# A minibinder against the edge strand of an Ecp2-domain protein

An arginine sits just past the end of a β-strand in the target, an Ecp2 effector protein domain-containing protein from Chaetomiaceae. A 66-residue minibinder was modelled against this site. All structures were computed, so every effect on binding is a prediction rather than a measurement.

Target sequence: MRSAAVLLFAAFTGSAFSAPSQVARNEGYVIPDLGDGVFTASFGEHGLVNVTRISDIDYDAVPGVSARDGLAPRALPISRFGCYRASQNHNDWEIVRANFKNMCNQGVRIPGHGIRYAVSGVQVAFGCSWGGENACSGGEYDEFLAFINGNCGGWNGGWVDMDNWKKQYGMEQRGEAICGRSISWG

Starting binder: EPRVEIEKLPLGPNGEPRYLFVYFDEDDRERVRARVSLRQMKRLIAAVMAGEATNARLEPILRAQA

Co-folded model of the target and the binder:
């Protein structure tokens, strides 16, 4: 079993030579056990790398008002989505939602080939990019949440892929794989 | 944990929405992979989310014409 906060594949001689055939399967990444916080990380061959705490969780955060007041929201160009059948924690859900949205609304972006996530208690709110650095928006995140609540049932969690943007938003339980590969970029 | 994944497919010949529906059980084993209509997709998701993803519940939905 893993010894640290990093997801560890069994070390294999010649891992640089393994074909990226498993990248197209929706295996995802498990966030390291670094406590509550808002983080960025990059996708590595064997898990997340360069995991960096951006801030602590603000447990009193409320979701900010959309900066797009007076503008029609642009519908997410959803190509794919998933639903989890798992009871999500409602309080932790709202904490991570608020913290994730607020960081996006401050202009903090999703790193290219990487992830931005907020984790608190048992919940993770996240955005992933399979391409370059990607915009992050509280309005887009709420549109995502409305979509999965409408299609997956409330409080179940899920994700959406926007293939043309090489971007995913999601909500999942801590300890589960997230940012599963939804498109091939190789 | 049990999950579903859905991919939008190109529209059908009459402009109808089409989807690839995939259901993975709690052991991460793929149980269902099917091209389905919008109505079938919604019914399949509801069945899985209600914990009722048995063959007896899913097969009639998969056989139903959209």
């Amino acid at each position: 079993m893993r010894s640290a906060a990093v997801l560890l594949f069994a070390a294999f001689t010649g891992s640089a030579f393994s074909a990226p055939s498993q990248v197209a399967r929706n295996e995802g990444y498990v966030i390291p056990d670094l406590g509550d916080g808002v983080f960025t990380a990059s996708f590595g061959e064997h898990g997340l790398v360069n995991v960096t705490r951006i801030s602590d969780i603000d447990y009193d955060a409320v979701p900010g008002v959309s900066a797009r007041d007076g503008l029609a929201p642009r519908a997410l160009p959803i190509s794919r989505f998933g639903c989890y059948r798992a009871s999500q924690n409602h309080n932790d859900w709202e904490i991570v939602r608020a913290n994730f949205k607020n960081m996006c609304n401050q202009g903090v972006r999703i790193p290219g080939h990487g992830i931005r996530y907020a984790v608190s208690g048992v919940q993770v709110a996240f955005g992933c990019s399979w391409g370059g650095e990607n915009a992050c928006s509280g309005g887009e995140y709420d549109e995502f949440l409305a979509f999965i609540n409408g299609n997956c049932g409330g409080w179940n969690g899920g994700w959406v892929d926007m293939d043309n943007w090489k971007k995913q938003y999601g909500m999942e339980q801590r300890g589960e794989a997230i940012c599963g590969r939804s498109i091939s970029w190789g | 944990e049990p999950r579903v994944e859905i991919e939008k497919l190109p529209l059908g010949p009459n402009g109808e929405p089409r989807y690839l529906f995939v259901y993975f059980d709690e052991d991460d084993r793929e149980r269902v992979r099917a091209r389905v209509s919008l109505r079938q997709m919604k019914r399949l998701i509801a069945a899985v989310m209600a914990g009722e993803a048995t063959n007896a519940r899913l097969e009639p939905i998969l056989r139903a014409q959209a």

The binder's first strand paired with the target's through backbone hydrogen bonds, which ran from binder P2, V4, I6 and K8 to target R85, C83, F81 and S79, respectively. Binder E7 formed a salt bridge with target R80. From the binder's helix, M41 and I45 covered target F81, while M49 lay against target C83, Y84, R85 and C152. All substitutions were made in the binder, each round starting from the best design so far.

## The helix and the paired strand

In round 1, the binder given V48->K was predicted to bind much worse. V48, on the helix, had only grazed target R85, and the variant could not be docked reliably. A positive charge near that arginine may have been unfavorable.

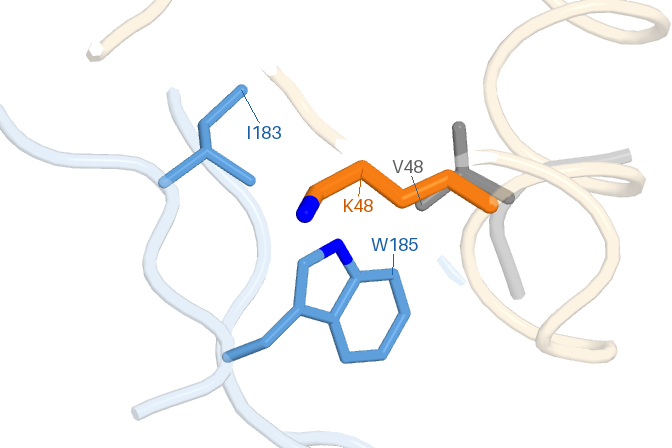
V48->K near target I183 and W185, with the old side chain gray, the new one orange and target residues blue. Only one of the repeated predictions is pictured each time, with dashes for its possible hydrogen bonds; the discussion ignores those that don't recur across predictions.

Following P2->V + I6->V + R31->L in round 2, the complex showed roughly unchanged predicted binding. Both valines kept the backbone bonds and packing of their predecessors, at target R85 and F81 respectively. Position 31, in the binder's third strand, made no lasting contact either way. The starting design was retained.

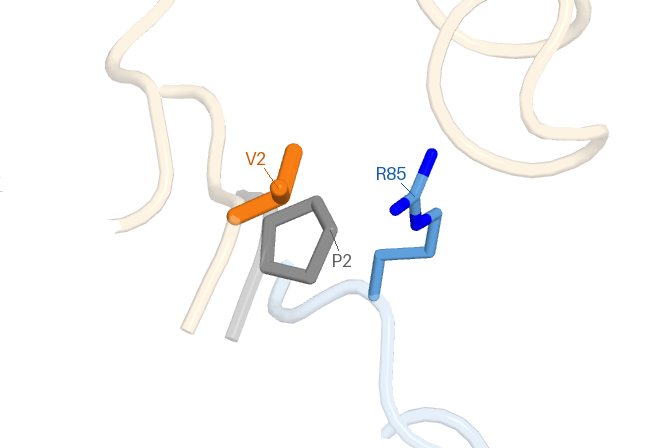
P2->V beside target R85.

E7->D, in round 3, was a large loss for predicted binding. Aspartate kept the salt bridge to target R80, but the binder shifted, losing V4's packing on target C83 and K8's hydrogen bond to the backbone of target I78. Reaching the arginine with a shorter side chain may have pulled the strand out of place.

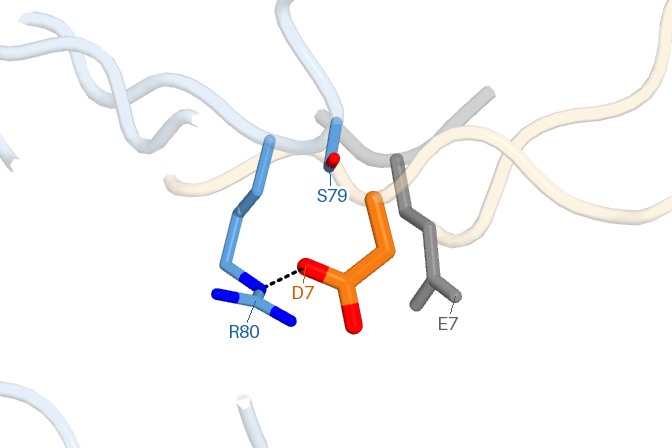
E7->D with target S79 and R80.

Upon P2->R + E5->D + M49->Y in round 4, the complex was predicted to form far less readily, and its geometry became uncertain. Arginine put a like charge near target R85, aspartate shortened the side chain resting on target W159, and tyrosine replaced a flexible methionine with a rigid ring. Any of these could have been responsible.

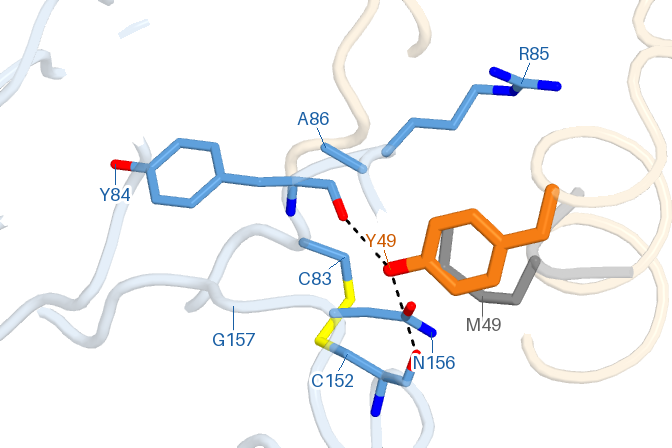
M49->Y among target C83, Y84, R85, A86, C152, N156 and G157.

## The amino terminus and its surroundings

Round 5 compared P2->V alone with the best design so far, and the variant was predicted to bind tighter. Valine preserved the backbone bond and packing at target R85, and the backbone of binder V48 gained a hydrogen bond to that arginine. Valine suits an extended chain and may have helped the binder settle there. The result suggested that I6->V, R31->L or both had cancelled this benefit in round 2. P2->V was carried forward.

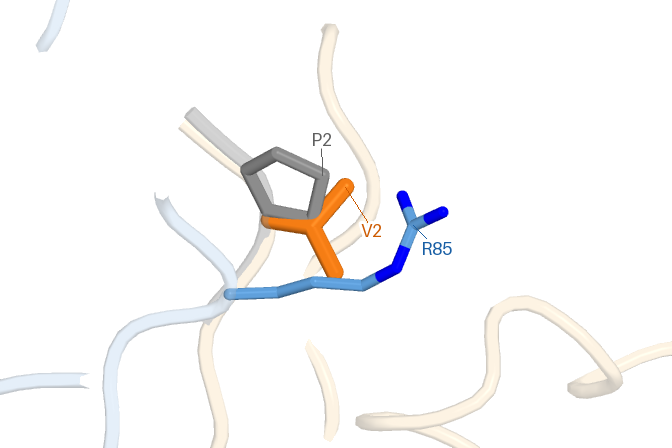
P2->V next to target R85.

Given E5->Q + I6->L + V48->I in round 6, the binder was expected to bind much worse. The substitutions removed a charge beside target W159, changed the branching against target F81 and enlarged the residue bonded to target R85. No dependable complex emerged, and their effects could not be separated.

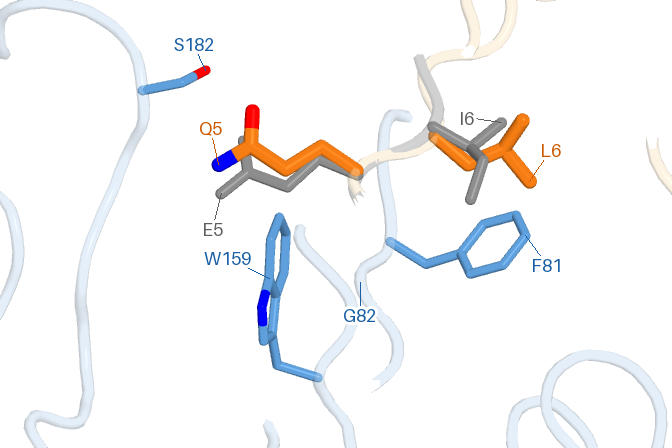
E5->Q + I6->L laid onto the earlier design's pose, with target F81, G82, W159 and S182.

Following D27->Q in round 7, the modelled complex showed impaired binding. Neither side chain at this loop position touched the target consistently, so the contacts did not explain the decline.

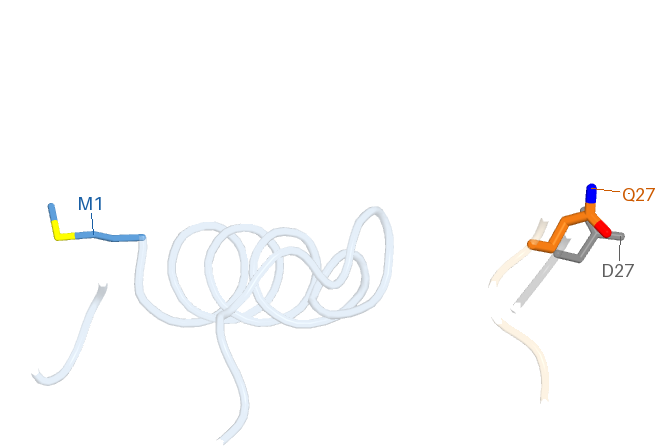
D27->Q with target M1.

E1->D, in round 8, was a loss for predicted binding. Glutamate had packed on target Y84 and E176, despite lying near the like charges of E172 and E176. The shorter aspartate rested on target A86 instead and remained close to E176. Binder E5 gained a hydrogen bond to target S182 and binder L20 met target W185, but V48's bond to target R85 disappeared. Reach toward Y84 may therefore have mattered.

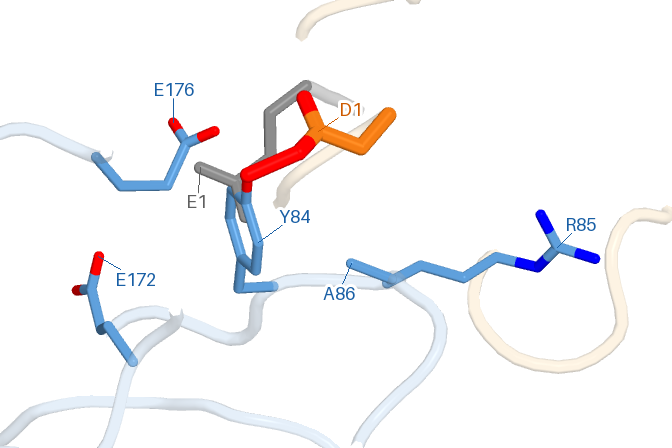
E1->D among target Y84, R85, A86, E172 and E176.

## Packing along the strand and helix

Upon V4->I + I6->L + E26->Y in round 9, the complex was predicted to form far less readily. The two strand positions kept their backbone bonds and packing at target C83 and F81, loop position 26 stayed clear of the target, and binder M49 added a contact with target N156. Nothing in these contacts accounted for so large a decline.

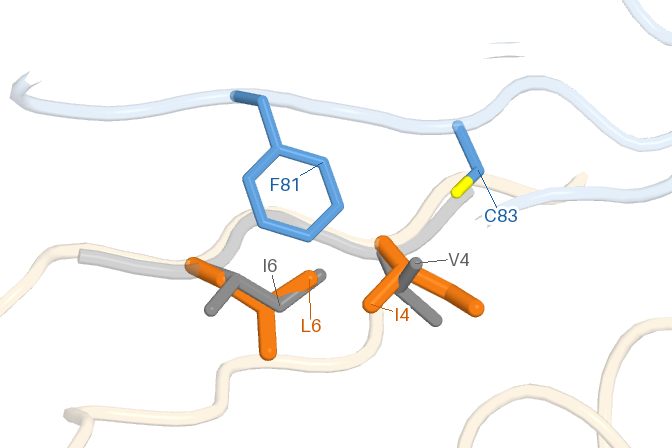
V4->I + I6->L against target F81 and C83.

In round 10, the R3->H + I6->F + E26->W variant was predicted to bind much more weakly than the best design so far. H3 still met target Y84, F6 still met target F81, and W26 found no stable partner. The binder shifted, however, bringing its I45 onto target C83. A bulky ring at position 6 may have crowded the interface, although it was not tested alone.

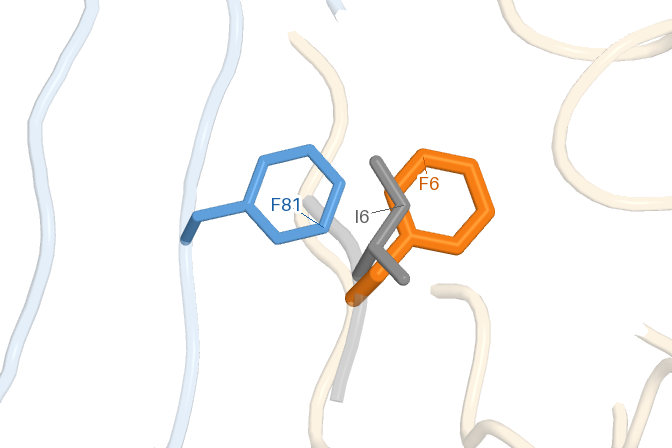
I6->F against target F81.

With M49->I in round 11, the binder was expected to bind much worse. In the best design so far, methionine packed on target C83, Y84 and R85. Isoleucine kept the backbone bond and packing at R85 and touched target C152, but lost C83 and Y84. The shorter, branched side chain apparently could not reach across from the helix to the target strand.

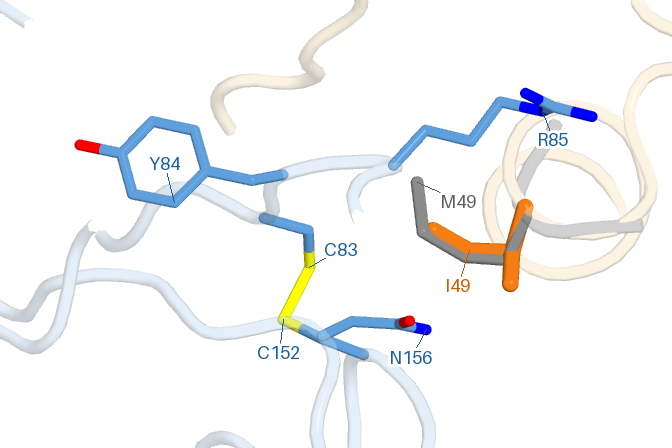
M49->I among target C83, Y84, R85, C152 and N156.

Following E1->K + I45->N + G51->A in round 12, the complex showed severely impaired predicted binding and no trustworthy arrangement. Lysine might have complemented target E172 and E176, but asparagine put a polar group where I45 had covered target F81. Alanine also restricted a loop glycine at the fringe of target R85. The individual effects remained unresolved.

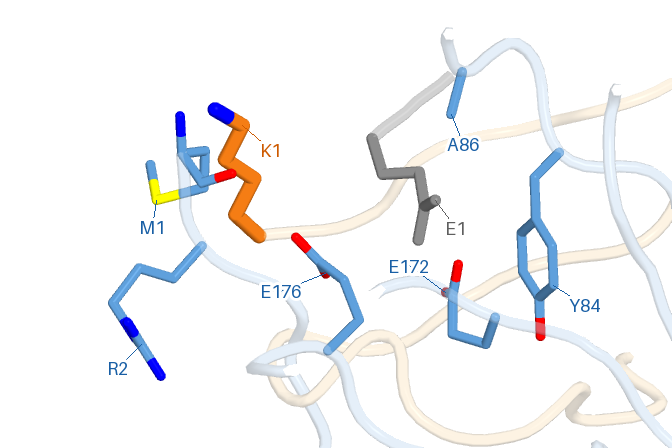
E1->K laid onto the earlier design's pose, with target M1, R2, Y84, A86, E172 and E176.

R3->Y, in round 13, was a loss for predicted binding. Tyrosine retained the packing on target Y84, added packing on target W159, and hydrogen-bonded to target R25 and W159. Yet the binder moved, giving up V4's packing on target C83 and V48's bond to target R85. The new contacts seemed to come at the expense of the established fit.

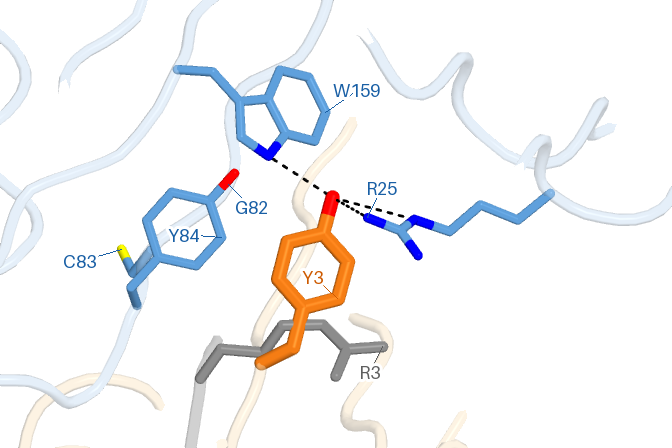
R3->Y with target R25, G82, C83, Y84 and W159.

## The loops around target R85

Upon E1->Y + V2->E + E26->F in round 14, the complex was predicted to form more readily. Y1 packed on target Y84, R85, A86 and E176 and hydrogen-bonded to E172, replacing an acid that had sat among acids. E2 kept the backbone bond and packing at target R85 and added a salt bridge, while F26 only brushed that arginine. Better charge matching was a plausible cause, though no substitution was isolated. All three were carried forward.

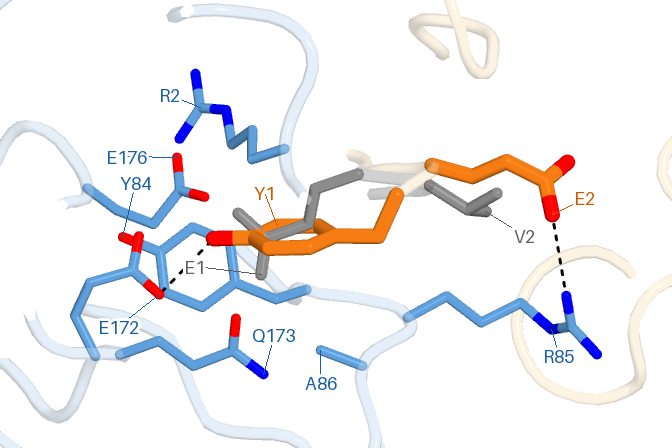
E1->Y + V2->E with target R2, Y84, R85, A86, E172, Q173 and E176.

In round 15, the Y1->N + D27->S + G51->Y variant was predicted to bind far more weakly than the best design so far, and its placement was uncertain. It removed the ring spanning target Y84 to A86, altered a loop residue with no lasting target contact, and added bulk near target R85. Lost packing or crowding could have contributed.

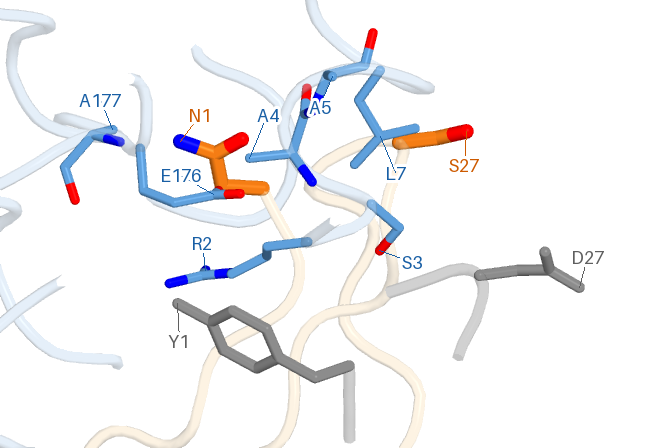
Y1->N + D27->S laid onto the earlier design's pose, with target R2, S3, A4, A5, L7, E176 and A177.

Given E2->Y + D25->Y + I45->E in round 16, the binder was expected to bind much worse, with no reliable model of the complex. The substitutions removed the acid paired with target R85, enlarged a loop residue that had not engaged the target, and placed a charge where I45 had met target F81. The first and last offered the most plausible explanations.

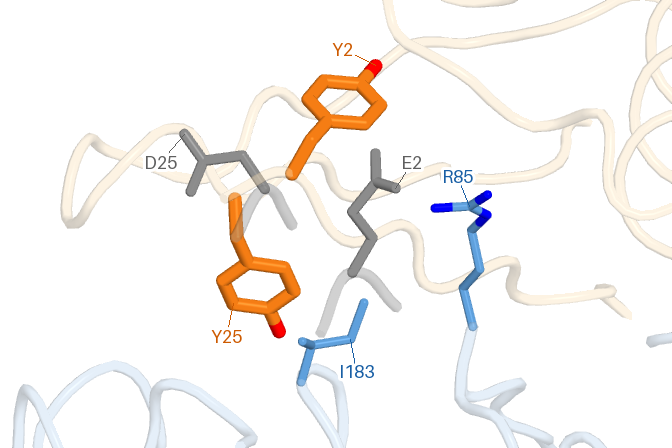
E2->Y + D25->Y laid onto the earlier design's pose, with target R85 and I183.

## The interface as a whole

The best design overall came from round 14 and differed from the start by E1->Y + P2->E + E26->F. It was predicted to bind better than the start, with a confidently modelled interface. That model also showed binder E5 hydrogen-bonded to the backbone of target I183, E7 bonded to target S184, and F24 resting on I183.

Final binder: YERVEIEKLPLGPNGEPRYLFVYFDFDDRERVRARVSLRQMKRLIAAVMAGEATNARLEPILRAQA

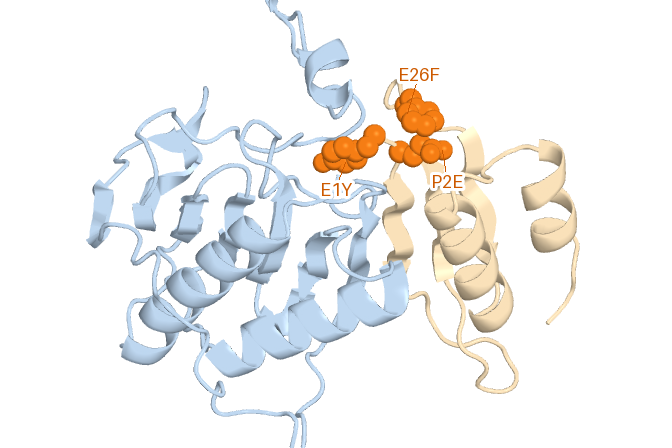
The whole final complex, with the target pale blue, the binder pale orange and the side chains that differ from the start as orange spheres.

The predictions favored a binder strand paired with target S79 to R85 through positions 2, 4, 6 and 8. Single substitutions supported keeping arginine at 3 beside target Y84, glutamate's full reach at 7 for target R80, a small nonpolar valine at 48, and a long, flexible methionine at 49. Combined substitutions pointed, less certainly, to tyrosine at 1 near target E172 and E176, glutamate at 2 opposite target R85, and isoleucines at 6 and 45 over target F81.

The models disfavored shortening the acids at 1 and 7, lysine at 48, isoleucine at 49, tyrosine at 3, and replacing D27 with glutamine. Combinations with leucine or phenylalanine at 6, or a polar residue at 45, also fared poorly. Added contacts were not favored when they came with a displaced binder.